# Reading a minibinder interface with PAIP1

The target is the MIF4G domain of human polyadenylate-binding protein-interacting protein 1 (PAIP1).

Target sequence: SEYVQDFLNHLTEQPGSFETEIEQFAETLNGCVTTDDALQELVELIYQQATSIPNFSYMGARLCNYLSHHLTISPQSGNFRQLLLQRCRTEYEVKDQAAKGDEVTRKRFHAFVLFLGELYLNLEIKGTNGQVTRADILQVGLRELLNALFSNPMDDNLICAVKLLKLTGSVLEDAWKEKGKMDMEEIIQRIENVVLDANCSRDVKQMLLKLVELRSSN

Starting minibinder: SSEFYRKIRVVLREYGGNPFIAYRLFARLRERVQAEYDESGSDDLRAILPLLSRLLAIEAARIKAQQ

Modelled complex:
């Protein structure tokens, strides 16, 4: 666990090292992560770094994708990806309470939201015939996380929603259009109602309206 | 009812320089006024609908003129 934490800290400080060091890291883990408990600990360490350090969320998601394809352990309780998504589900299940929580709770929730966004963009699901897709469960989760944020329209929740939409909006919009869903238009209309109703700051309303203008004119 | 007039004034004052934004905000207000009128039958709410329809038409024309 000290080895894993040291690698995570190194990657946080020097993200450019990912390409040169990831193969050896995964090879080392395949030699020493041989039990369900060790795999669970690995997942938790990565999750905590990715949701505590804002600069690590992207690299954490890339790391999760790499390990989901390169760890060879086959435990009884689930593979790396299954345990990672279960860990995310634990936080997701309390989203409405977290969005209404105190400042510390909301800050932790926002980091989780943005990590889940990065994970949606970067986690590759390979089918039996080799096709690669994004995880539909994360797409559904992100839609409901936006609902939770807009239902609690404090400045910091709304800023998190703006960041998530800047990060994932084009990908989510394309995916919803392909399925014939109008979710992005529903989100834009929800934003407009927040601008009309909420006691959030003027600066946050301007951030929201920039998103409306960008998405509506396209 | 007086709250809807206040919100119309806020849209005009704060966002009137951007016809795209003003149009969309007036559209949301019209939807809400329509829904509340459908439920209550209020004459005060009924009076607001033509105002919002006119404001929407004005902003739509401004958007078209920018093309």
């Amino acid at each position: 666990s000290e080895y894993v934490q040291d690698f995570l800290n190194h990657l946080t400080e020097q993200p450019g090292s990912f390409e040169t060091e990831i193969e050896q890291f995964a090879e080392t883990l395949n030699g020493c992560v041989t039990t369900d408990d060790a795999l669970q600990e690995l997942v938790e360490l990565i999750y905590q770094q990715a949701t505590s350090i804002p600069n690590f969320s992207y690299m954490g998601a890339r790391l999760c994708n790499y390990l989901s394809h390169h760890l060879t352990i086959s435990p009884q309780s689930g593979n790396f990806r299954q345990l990672l998504l279960q860990r995310c589900r634990t936080e997701y299940e309390v989203k409405d309470q977290a969005a209404k929580g105190d400042e510390v709770t909301r800050k932790r929730f926002h980091a989780f939201v943005l990590f889940l966004g990065e994970l949606y963009l970067n986690l590759e699901i390979k089918g039996t015939n080799g096709q690669v897709t994004r995880a539909d469960i994360l797409q559904v989760g992100l839609r409901e996380l936006l609902n939770a944020l807009f239902s609690n329209p404090m400045d910091d929740n709304l800023i998190c929603a703006v960041k998530l939409l800047k990060l994932t909006g084009s990908v989510l919009e394309d995916a919803w259009k392909e399925k014939g869903k109008m979710d992005m238009e529903e989100i834009i209309q929800r934003i407009e109602n927040v601008v009309l109703d909420a006691n959030c700051s003027r600066d946050v309303k301007q951030m929201l309206l920039k998103l409306v203008e960008l998405r509506s004119s396209n | 009812s007086s709250e809807f007039y206040r919100k119309i004034r806020v849209v005009l004052r704060e966002y009137g320089g951007n016809p795209f934004i003003a149009y969309r905000l007036f559209a949301r207000l019209r939807e809400r006024v329509q829904a509340e009128y459908d439920e209550s039958g209020s004459d005060d709410l009924r009076a607001i609908l033509p105002l919002l329809s006119r404001l929407l038409a004005i902003e739509a024309a401004r958007i078209k003129a920018q093309q």

Every structure and outcome here is a computed prediction, unconfirmed by experiment.

## Helix 1 and its neighbours

How does the binder variant V10→R + Y37→S + S42→D + A57→S affect complex formation?

Prediction: Complex formation is about the same. On helix 1, R10 hydrogen-bonds to the backbone of target L196, where the shorter valine has no lasting contact, but this brings no evident benefit. The other three positions lie outside the interface, and the starting design is kept.

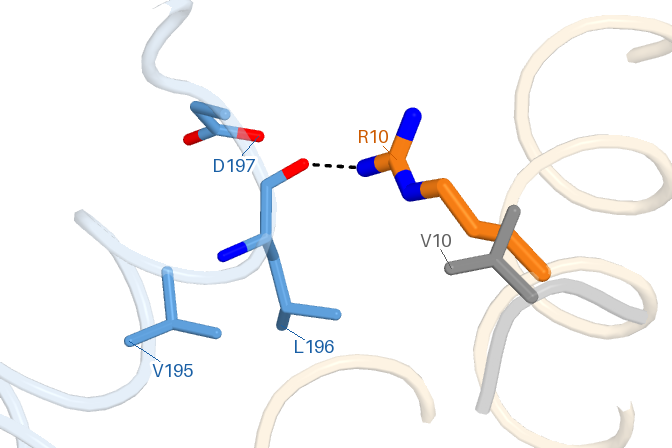
V10→R beside target V195, L196 and D197, with the old side chain gray, the new one orange and target residues blue. Only one of the repeated predictions is pictured each time, with dashes for its possible hydrogen bonds; the text follows the consensus of the predictions, so the two can differ.

Does V11→Y + E14→Y + I21→T + L25→F reduce affinity for the target?

Prediction: Yes, affinity seems to fall sharply, and the binder cannot be placed reliably. Beforehand, V11 grazes target L196 and E14 forms a salt bridge with target R202. On helix 2, I21 rests against target L209, V212 and E213, and L25 against target E192, V195 and L196. Losing a charge, shrinking a hydrophobic side chain and adding three rings could each spoil the fit.

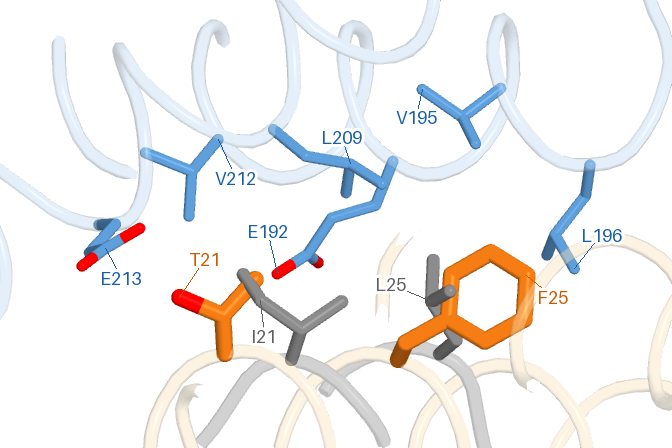
L25→F + I21→T with target E192, V195, L196, L209, V212 and E213.

## The scaffold behind the interface

Is E39→R a gain-of-affinity replacement?

Prediction: No, affinity is essentially unchanged. Neither side chain engages the target from this helix 2 position, which probably explains why reversing the charge matters little.

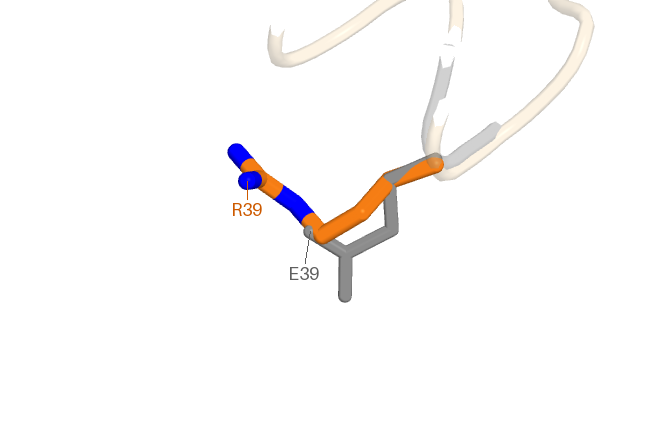
E39→R, with no target residue near enough to draw.

What does F4→L + A27→L + E39→R do to complex formation?

Prediction: Complex formation is favoured, and this becomes the best design so far. Position 4 on helix 1 and the two helix 2 positions make no steady target contact before or after, so contacts do not explain the gain. Since E39→R alone is neutral, one or both leucines may contribute.

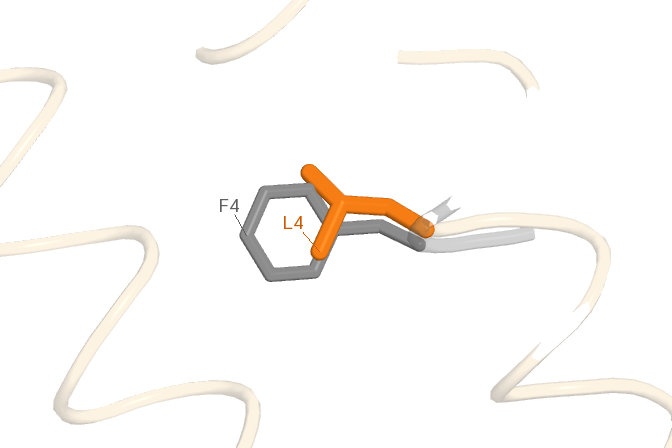
F4→L, with no target residue nearby.

Does S42→D + L45→I + A57→S weaken binding?

Prediction: Yes, affinity seems to decrease, so the variant is dropped. These loop and helix 3 positions are off the interface, yet E14 loses its salt bridge with target R202 and L25 its contact with target V195, while K7 gains a hydrogen bond to the backbone of target L196. The helices may shift subtly.

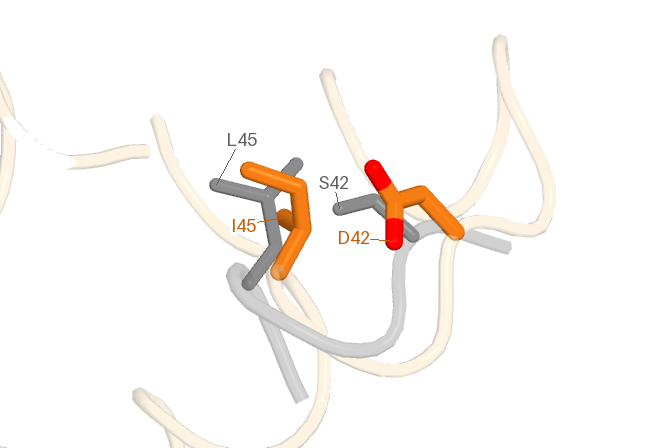
S42→D + L45→I, with no target residue in view.

## Helix 2 and its supporting positions

Does K7→S + L25→H + R28→L + R32→S bring a gain in affinity?

Prediction: No, it greatly reduces affinity, leaving no dependable model of the complex. In the best design so far, K7 and R32 pair with target D197, and R28 pairs with target E192 while lying along target Q189 and N193. The variant removes all three positive charges and puts polar histidine at L25's largely hydrophobic contact. Their separate costs are unknown.

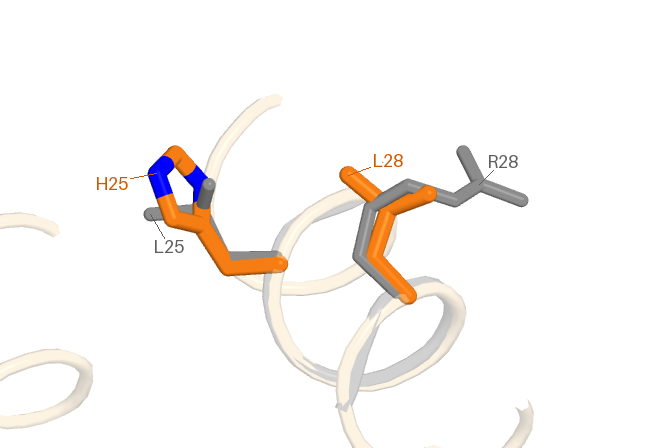
R28→L + L25→H, with the old and new binders superposed.

How does complex formation respond to S40→D + L45→N + E59→F + A60→F?

Prediction: It is largely unaffected, and nothing is carried forward. These positions on helices 2 and 3 stay off the target. Even polar asparagine is tolerated at 45 here, so the earlier loss with isoleucine does not show that leucine is required.

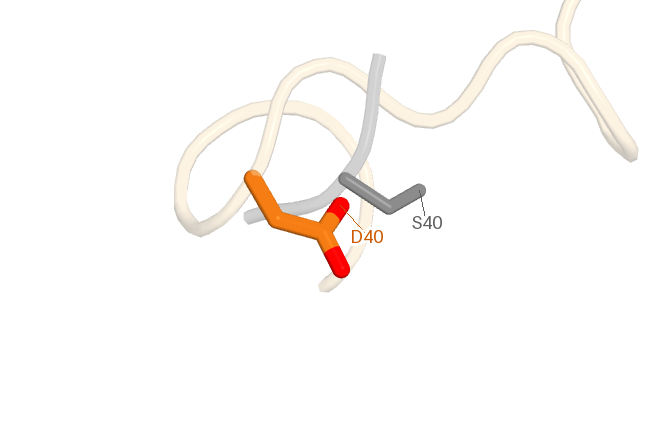
S40→D, with no target residue nearby.

Does L27→A + Q34→K + S40→D + A57→S lower affinity?

Prediction: No, affinity seems steady, and the best design so far stands. None of the four engages the target, although F20 gains contact with target S217 and R24 with target S216. Restoring alanine at 27 suggests that leucine there is dispensable, at least in this combination.

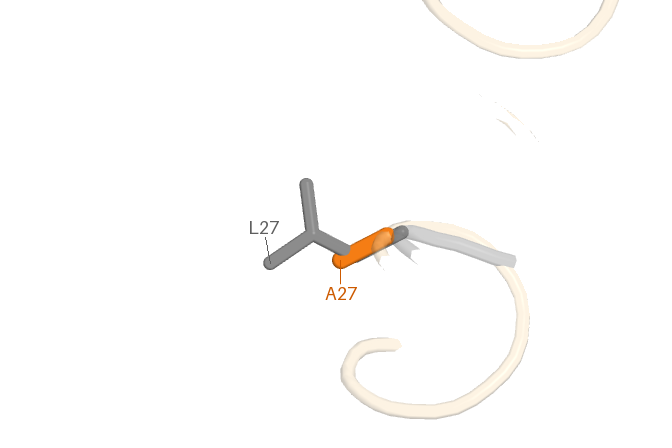
L27→A, with no target residue in view.

Is L12→Q + R32→Q + E59→N + K64→A a gain-of-affinity combination?

Prediction: No, affinity is about the same, and the variant is set aside. Of these positions, only 32 meets the target. Arginine there hydrogen-bonds to target N193 and forms a salt bridge with target D197; glutamine hydrogen-bonds to both, which may compensate for the missing charge. Nearby, L25 gains contact with target L209, while L29 leaves target L196.

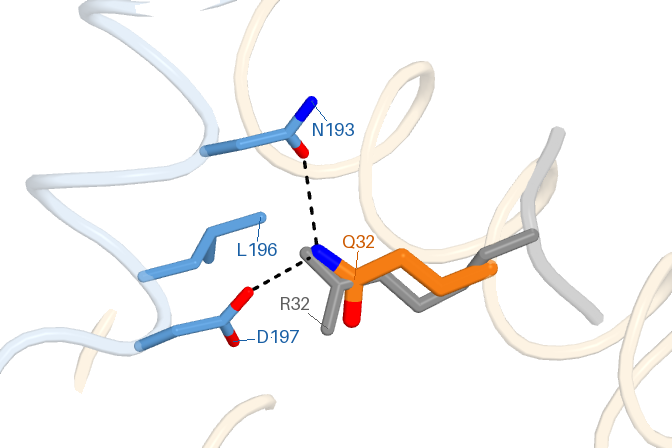
R32→Q beside target N193, L196 and D197.

What is the effect of K64→Q on complex formation?

Prediction: There is no appreciable effect, so lysine stays. Neither residue holds a target contact from helix 3, consistent with this charge contributing little.

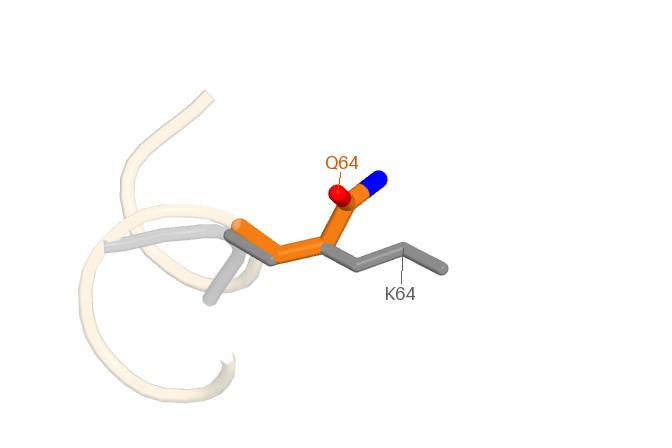
K64→Q, with no target residue near enough to draw.

Does R28→S reduce the binder's affinity?

Prediction: Yes, affinity seems to drop steeply. Serine hydrogen-bonds to target E192 but gives up arginine's salt bridge and its packing along target Q189, E192 and N193. R24 also loses its salt bridge with target E185, and L29 its contact with target L196. New hydrogen bonds from K7 to the backbone of target L196 and from E31 to target Q189 do not make up the difference. This single replacement suggests that position 28 needs length, charge or both.

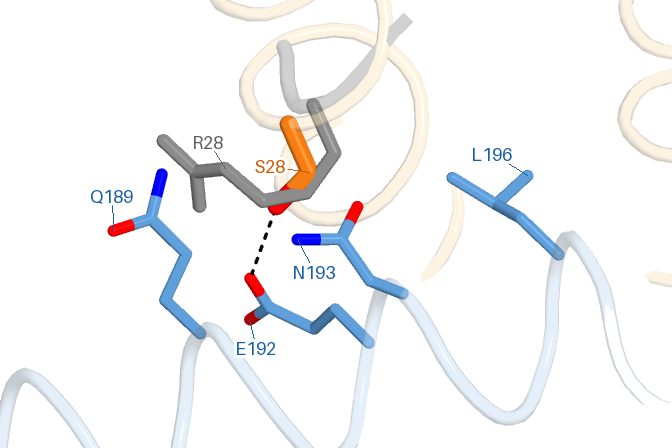
R28→S beside target Q189, E192, N193 and L196.

Does I21→W + L25→H + R28→N + R32→A increase affinity?

Prediction: No, affinity is much lower, and the bound arrangement becomes uncertain. Bulky tryptophan and polar histidine replace the side chains covering target L209, V212, V195 and L196, while the arginines at 28 and 32 are no longer there to pair with target E192 and D197. Losing R28 probably contributes, but the others may too.

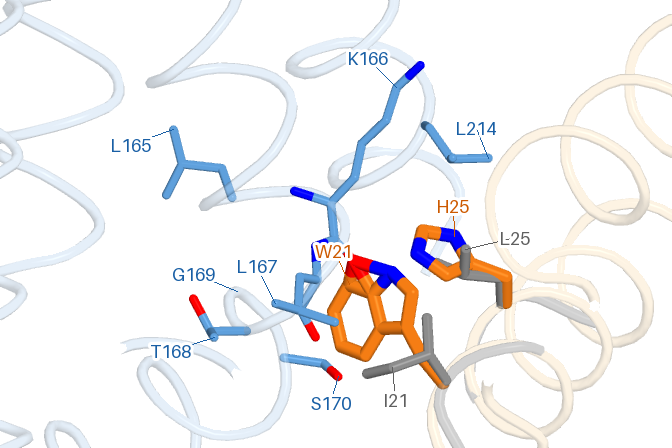
I21→W + L25→H on superposed binders, with target residues L165 through S170 and L214.

## The first loop and the surrounding helices

How does N18→R + R32→Q + P50→A + Q66→E change complex formation?

Prediction: Hardly at all, and the variant is not kept. In the loop, N18's hydrogen bond to target E213 gives way to a salt bridge from R18, plus a hydrogen bond to target Q206. Q32 again hydrogen-bonds to target N193 and D197, and the helix 3 replacements make no lasting contact. Meanwhile, F20 and I21 both lose contact with target V212, and F20 with target E213, possibly offsetting the new bonds.

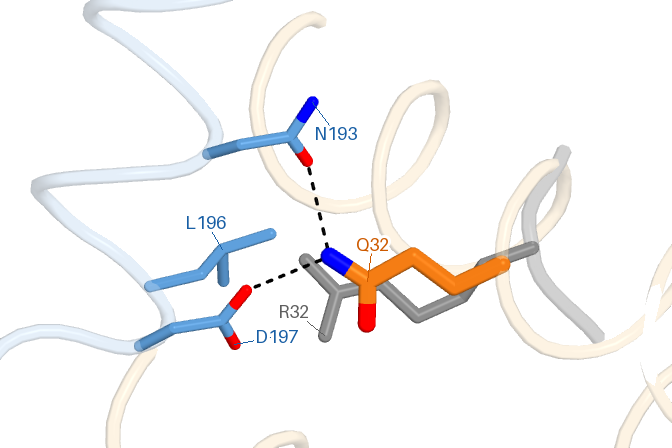
R32→Q with target N193, L196 and D197.

Does N18→R alone reduce affinity?

Prediction: No, affinity seems to increase slightly, making this the best design so far. Arginine again reaches target Q206 and E213, this time with the neighbouring packing intact. A long, positive side chain plausibly suits this acidic spot better than short, neutral asparagine.

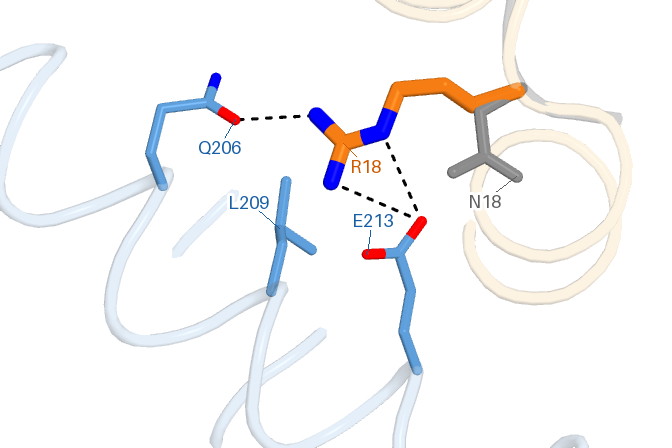
N18→R beside target Q206, L209 and E213.

Is V33→A + A47→R + E59→N + K64→A a gain-of-affinity combination?

Prediction: Yes, affinity improves slightly, and all four replacements join the best design so far. Position 33 on helix 2 and the others on helix 3 lack steady target contacts in either design, so the cause is unclear.

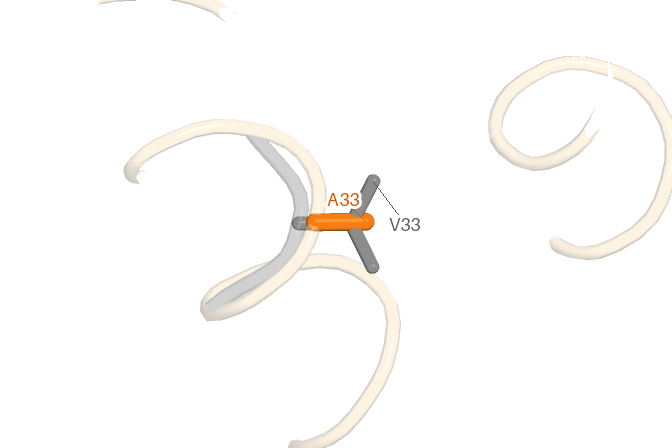
V33→A, with no target residue nearby.

What happens to complex formation with Y15→P + R18→Y + R24→L + R28→H?

Prediction: It is strongly disfavoured, and no trustworthy placement emerges. Proline removes the ring that lies against target V195 and L209 and may distort helix 1. The other replacements remove arginines paired with target E213, E185 and E192, probably leaving this acidic surface poorly matched.

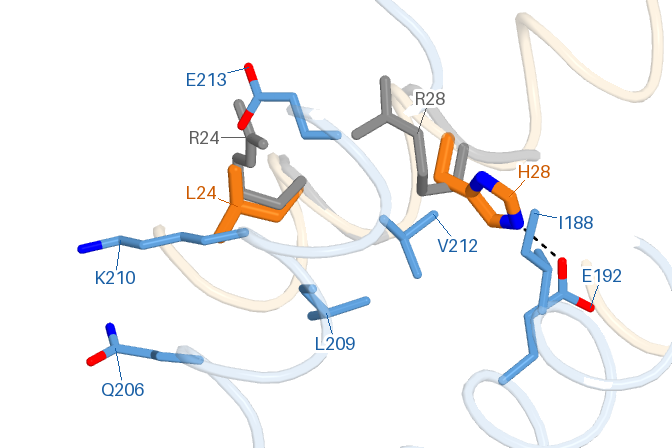
R28→H + R24→L on superposed binders, with target I188, E192, Q206, L209, K210, V212 and E213.

Does R28→Q lower affinity for the target?

Prediction: Yes, affinity seems to decrease, so arginine stays. Glutamine still lies against target Q189 and E192 and hydrogen-bonds to target E192 and N193, but cannot form the salt bridge. I21 also loses contact with target V212, and R24 its pairing with target E185. The milder loss than with serine suggests that length helps, while charge or arginine's extra reach adds more.

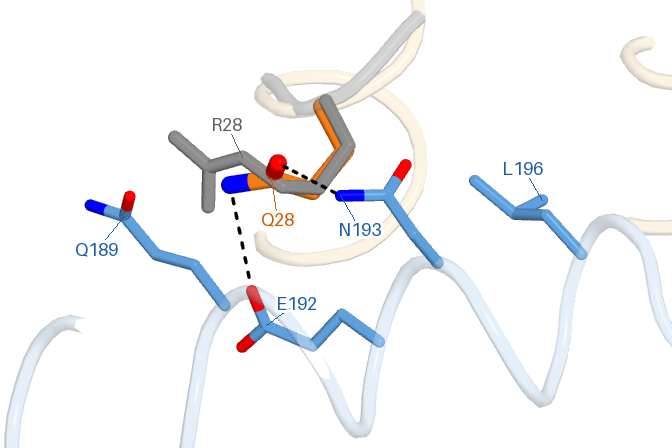
R28→Q beside target Q189, E192, N193 and L196.

## The whole interface

The overall best design carries F4→L + N18→R + A27→L + V33→A + E39→R + A47→R + E59→N + K64→A and is predicted to bind far better than the start.

Final sequence: SSELYRKIRVVLREYGGRPFIAYRLFLRLRERAQAEYDRSGSDDLRRILPLLSRLLAINAARIAAQQ

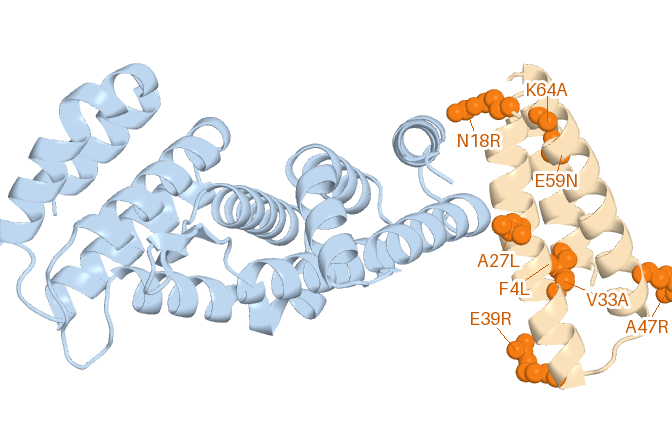
The final complex, with the target pale blue, the binder pale orange and side chains that differ from the start as orange spheres.

The predictions favour a hydrophobic centre bordered by complementary charges. Binder Y15, F20, I21, L25 and L29 cover the target patch formed by V195, L196, L209 and V212. Around it, binder K7 and R32 pair with target D197, R24 with target E185 and E192, R28 with target E192, and R18 with target E213. Binder E14 supplies the negative partner for target R202.

The clearest preference is for arginine at 28, with a slight one for arginine at 18, whereas 32 accepts glutamine in the combinations tried. The predictions argue against shorter, neutral residues at 28, and against combinations that put polar or bulky residues at 21 and 25 while removing salt bridges. Replacements away from the interface are often neutral, but can help or hurt in ways that direct contacts do not reveal.